Client: How can a binder cover a helical surface where aromatic and aliphatic side chains lie among lysines and polar groups? The target is the IMS import disulfide relay-system CHCH-CHCH-like Cx9C domain-containing protein from Plasmodiidae.

Target sequence: MNMFTARKDFNDYKICMQSHLNKDIAKEKCELKLYKAINSTSHIISRECLPYTEDLQKCFKHSFRLSFCDKEIMDKLKTCQSDVYNLITS

Starting minibinder, 86 residues: LIEMMRQQLRYIQDLYREVFGEPMEPEEPPEEMSEDELVESLQRGSEKLMASIIEAGKSPPIVDEAYIGLGLARWVIRLVREARAQ

Consultant: It has to bury greasy surface while leaving polar groups with partners or water. The starting design, our first baseline, approaches this with three helices. Every structure and outcome here is computed, with no experimental measurement behind it.

Client: How would you describe the impact of p.Trp75His on binding?

Consultant: Negative, by prediction. In the binder's third helix, Trp75 rests against target Gln57. With histidine, no reliable bound arrangement emerges, perhaps because the smaller ring covers too little surface.

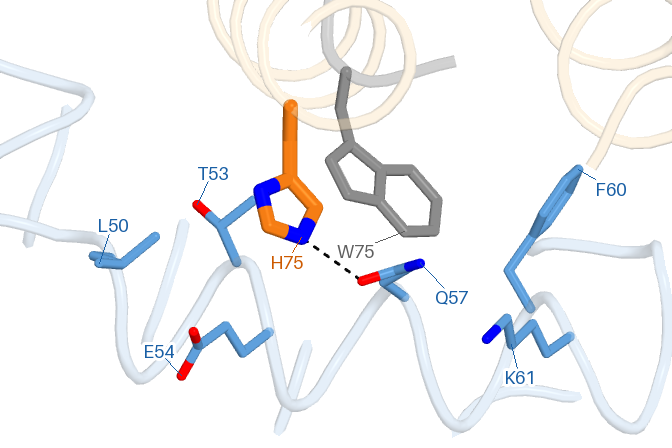
The p.Trp75His mutation, with the old side chain gray, the new one orange, and target residues including Gln57, Phe60 and Lys61 blue. These views use one predicted model apiece and draw its polar contacts as dashes; some don't hold up in repeat predictions, and the text doesn't count them.

Client: Does the binder bind the target better with p.Asp64Lys?

Consultant: No, it is predicted to bind far worse. Binder Asp64, in the third helix, meets target Lys78 and hydrogen-bonds to target Ser82, with a backbone hydrogen bond to Gln81. The lysine variant cannot be placed confidently. A long, positive side chain may crowd this spot and repel Lys78.

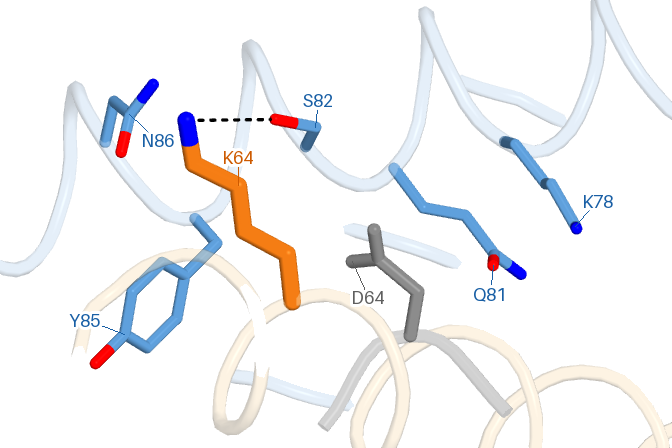
The p.Asp64Lys mutation beside target Lys78, Gln81 and Ser82.

Client: Could p.Tyr67Ala together with p.Ile68Asp give a tighter hold?

Consultant: No, a much looser hold is expected. On the third helix, Tyr67 contacts target Thr41, Ser42, Ile45 and Tyr85, while Ile68 contacts target Leu66, Leu77 and Lys78. The variant has no dependable pose. Removing a ring and burying a charge could both hurt, but this design cannot separate them.

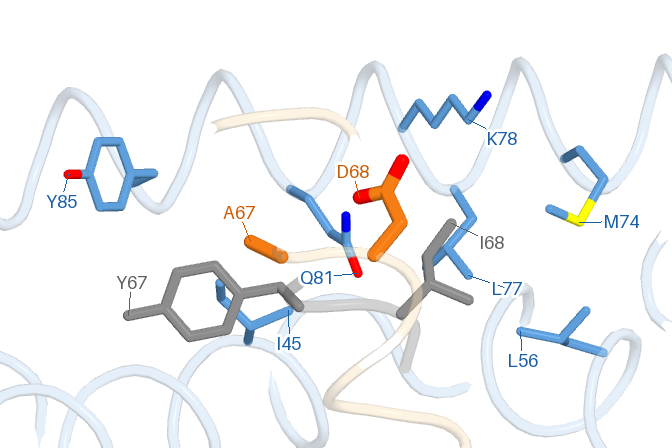
The p.Tyr67Ala and p.Ile68Asp variant laid onto the baseline pose, near target Ile45, Leu77, Lys78 and Tyr85.

Client: Would you label p.Trp75Ser a gain, a loss or neutral?

Consultant: A predicted loss. Tryptophan's packing against target Gln57 gives way to an uncertain placement. Serine can hydrogen-bond, but presumably cannot replace the broad indole face.

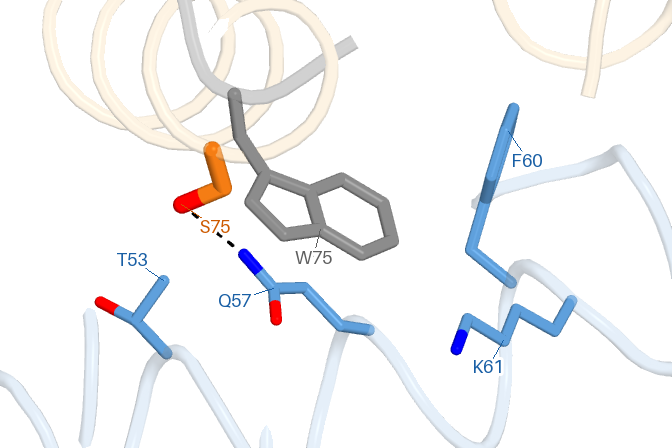
The p.Trp75Ser mutation with target Gln57, Phe60 and Lys61.

Client: Is it correct that p.Tyr67Ser outperforms the baseline?

Consultant: No, it is predicted to underperform badly, and no trustworthy complex results. Serine keeps a hydroxyl but probably cannot span the target surface from Thr41 to Tyr85 as the ring does. Shrinking binder position 67 is costly even with Ile68 intact.

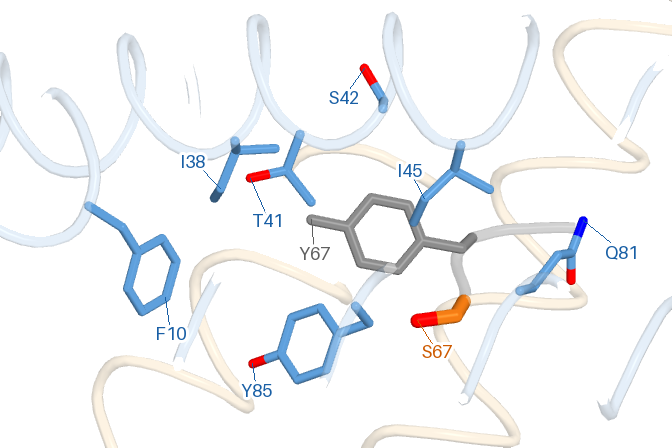
The p.Tyr67Ser mutation among target Thr41, Ser42, Ile45 and Tyr85.

Client: What impact does p.Asp64Gly have?

Consultant: A positive one, by prediction, so this becomes the baseline. Glycine keeps the backbone hydrogen bond to target Gln81 but gives up target Lys78 and Ser82. Binder Pro60 now makes a backbone hydrogen bond to Ser82 and touches target Asn86, while binder Glu65 packs against Lys78. Binder Tyr67 and Leu72 lose target Tyr85 and Phe60, respectively. Having no side chain here may let the helix settle more comfortably.

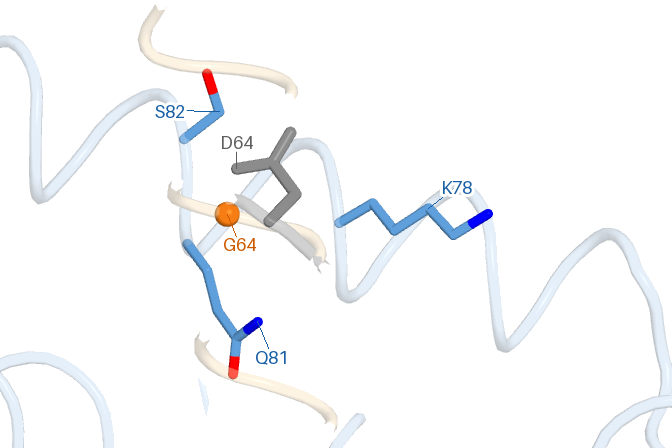
The p.Asp64Gly mutation facing target Lys78, Gln81 and Ser82.

Client: Does that baseline bind better with p.Ala51Gly?

Consultant: No, computed binding is far worse. Ala51, in the second helix, sets its methyl against target Tyr35, and the glycine variant finds no convincing pose. Lost packing, a floppier helix or both could be responsible.

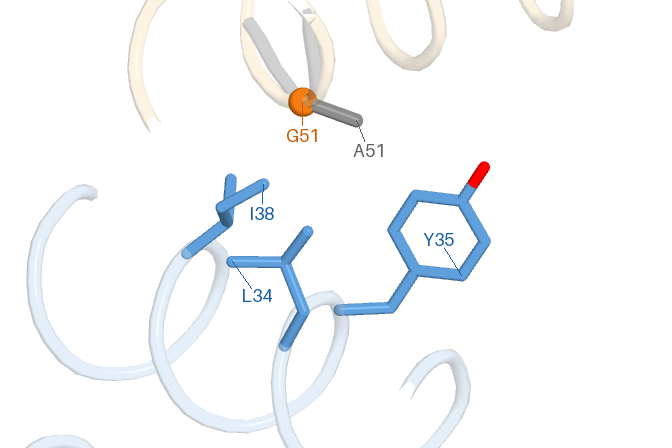
The p.Ala51Gly mutation near target Leu34, Tyr35 and Ile38.

Client: Could p.Val63Leu tighten the hold?

Consultant: No, the modelled hold is looser. Either side chain reaches target Tyr85 from the third helix. With leucine, binder Tyr67 regains Tyr85 but loses target Ile38, and binder Pro60 leaves target Asn86. The extra length may nudge its neighbours out of position.

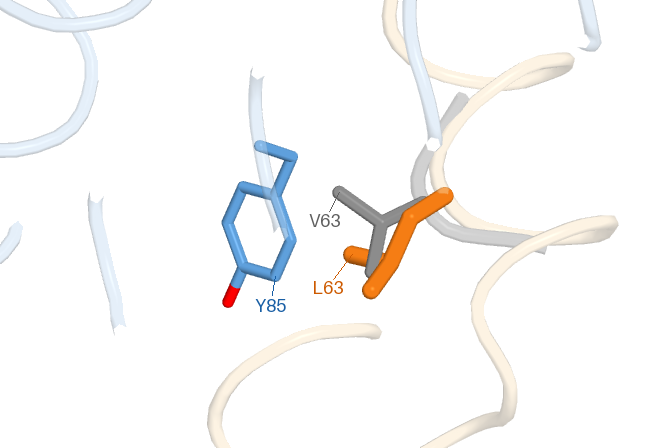
The p.Val63Leu mutation beside target Tyr85.

Client: Is p.Glu47Asp a gain, a loss or neutral?

Consultant: A large predicted loss. Glu47, in the second helix, only grazes target Tyr35, yet shortening it with the charge unchanged leaves the binder's placement unresolved. So faint a contact does not explain the result.

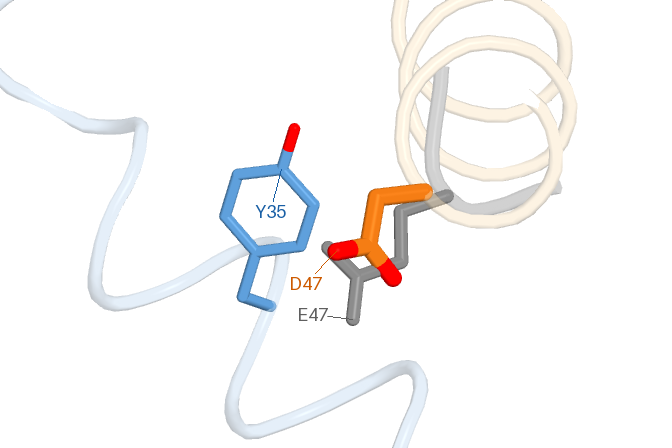
The p.Glu47Asp variant laid onto the baseline pose, beside target Tyr35.

Client: Is it fair to say p.Leu72Lys beats the baseline?

Consultant: No, it falls far behind in predicted binding. Leu72, in the third helix, nestles against target Leu56 and Leu66. Lysine yields no reliable pose, plausibly because its charge would shed water without finding a partner among those leucines.

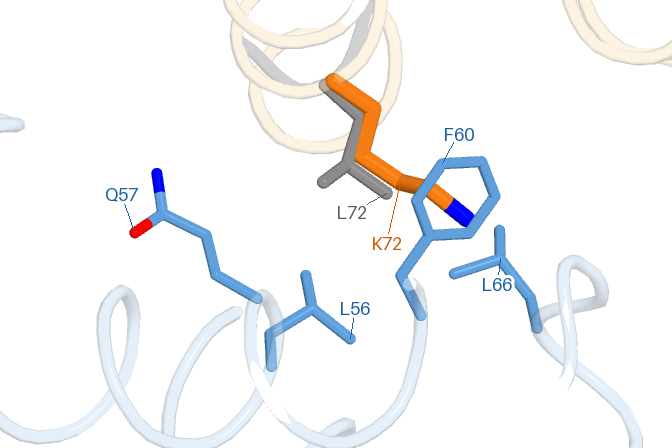
The p.Leu72Lys mutation among target Leu56, Phe60 and Leu66.

Client: How would you describe the effect of p.Gln7Asp?

Consultant: Positive, according to the prediction, and it joins the baseline. In the first helix, Gln7 lies against target Phe60 and Arg65. Aspartate keeps both and adds a hydrogen bond to the backbone of target Leu66, while binder Leu72 recovers Phe60. A short carboxylate seems well placed to accept that bond, and the nearby arginine may favor its charge.

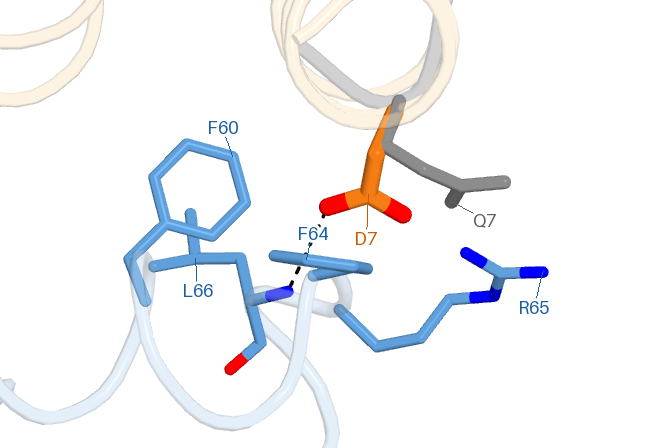
The p.Gln7Asp mutation with target Phe60, Arg65 and Leu66.

Client: Is binding better with p.Trp75Asp?

Consultant: No, it is expected to be far worse. In this baseline, Trp75 covers target Gln57 and Lys61, whereas aspartate offers only a hydrogen bond to Gln57. Binder Met4, Asp7 and Tyr67 also lose target Lys61, Phe60 and Gln81, respectively. As with histidine and serine, polarity seems a poor substitute for broad packing.

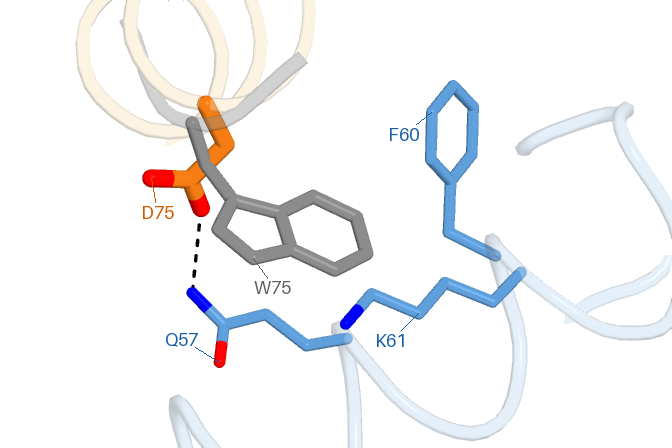
The p.Trp75Asp mutation near target Gln57, Phe60 and Lys61.

Client: Could p.Tyr67Phe give a firmer grip?

Consultant: No, the predicted grip is much weaker. Binder Tyr67 now contacts target Ile38, Thr41, Ser42, Ile45 and Gln81, and hydrogen-bonds to the Ile38 backbone. Phenylalanine lacks only the hydroxyl, yet gives no credible pose, suggesting that a ring here needs a polar group.

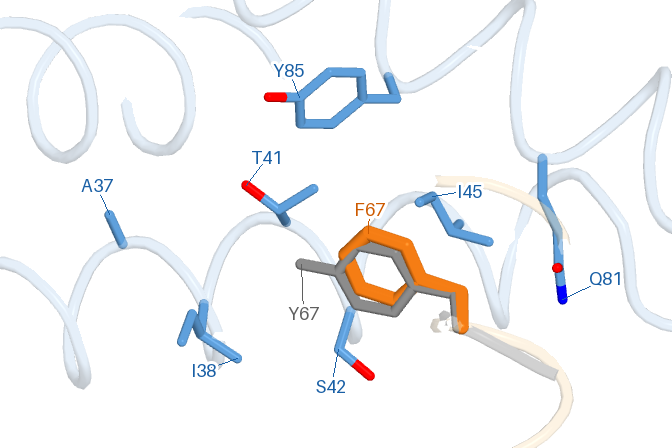
The p.Tyr67Phe mutation among target Ile38, Thr41, Ser42, Ile45 and Gln81.

Client: How would you label p.Gln8Val combined with p.Pro61Ser: gain, loss or neutral?

Consultant: A computed gain, and both mutations carry forward. Valine in the first helix touches target Phe60, as glutamine does. Serine in the third, like proline, just brushes target Lys78 and Ser82. Binder Tyr11 gains target Met74, while binder Leu72 and Val76 lose Phe60. Valine may suit that aromatic neighbour better, but neither mutation can be credited alone.

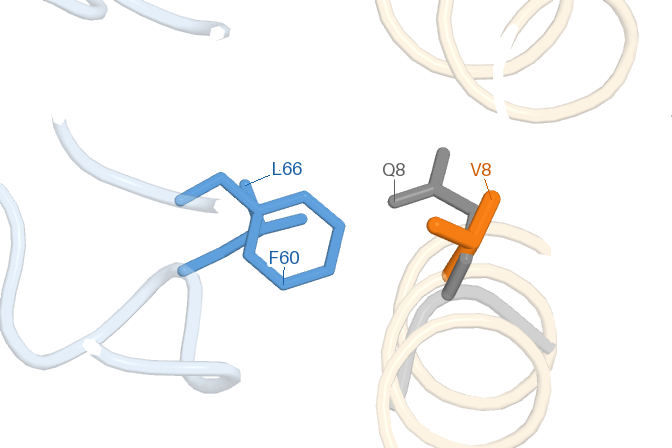
The p.Gln8Val mutation beside target Phe60 and Leu66.

Client: Is it correct that p.Ser61Glu outperforms this baseline?

Consultant: No, predicted performance is on par, so serine stays. Both residues only skim target Lys78 and Ser82. The position is probably too peripheral for an acid to profit from the lysine.

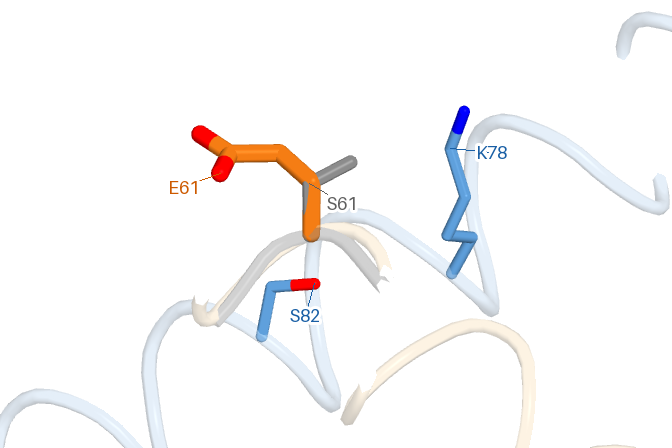
The p.Ser61Glu mutation near target Lys78 and Ser82.

Client: What is the impact of p.Tyr67His?

Consultant: Negligible, by prediction, so tyrosine stays. Histidine gives up target Ile38 and Thr41 but still packs against target Ser42, Ile45 and Gln81, and hydrogen-bonds to Ser42 and Gln81. Binder Ala51 also picks up target Leu34. Unlike serine or phenylalanine, it combines a ring with hydrogen bonding, which may be why it can stand in.

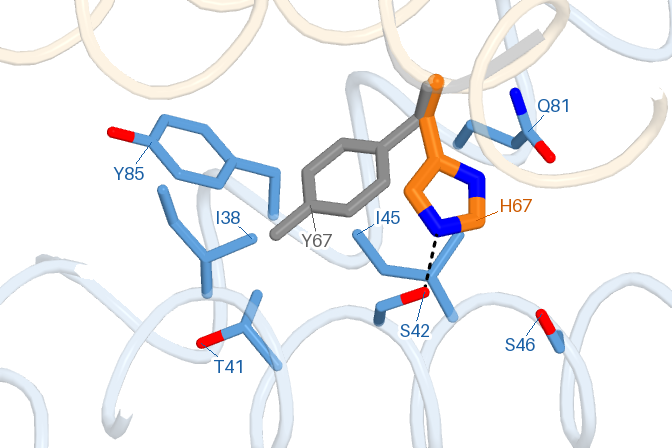
The p.Tyr67His mutation among target Ile38, Ser42, Ile45 and Gln81.

Client: Which design comes out best overall?

Consultant: The one carrying p.Gln7Asp, p.Gln8Val, p.Pro61Ser and p.Asp64Gly. Its predicted binding is far better than that of the starting design, and its interface is modelled confidently.

Its sequence: LIEMMRDVLRYIQDLYREVFGEPMEPEEPPEEMSEDELVESLQRGSEKLMASIIEAGKSPSIVGEAYIGLGLARWVIRLVREARAQ

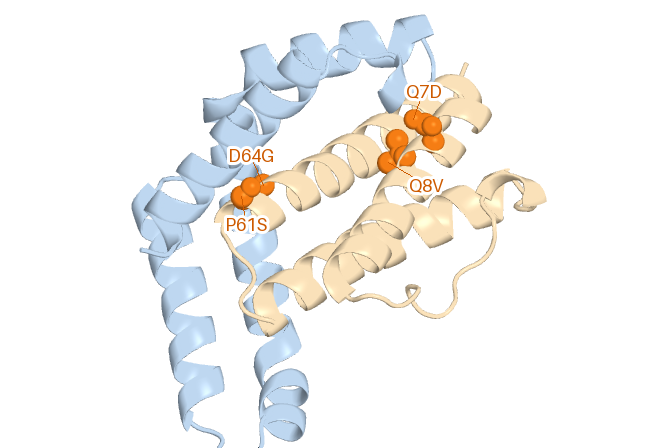
The whole final complex, with the target pale blue, the binder pale orange, and side chains that differ from the start as orange spheres.

Client: So what does this target want from a binder?

Consultant: On the binder's third helix, the predictions favor a hydrogen-bonding ring at 67, either tyrosine or histidine, a nonpolar Leu72 against target Leu56 and Leu66, and a broad Trp75 over target Gln57 and Lys61. They prefer glycine at 64 and valine over leucine at 63, while 61 accepts serine or glutamate. Binder Ile68 meets target Met74, Leu77 and Lys78, though no design isolates its contribution.

On the first helix, they favor Asp7 bonding to the backbone of target Leu66, with binder Met4 and Val8 against target Phe60 in the best design. On the second, they favor keeping Glu47 and Ala51 beside target Tyr35.

They argue against lysine at binder positions 64 or 72, smaller polar residues at 75, glycine at 51, aspartate at 47, and stripping either the ring or the polar group from 67.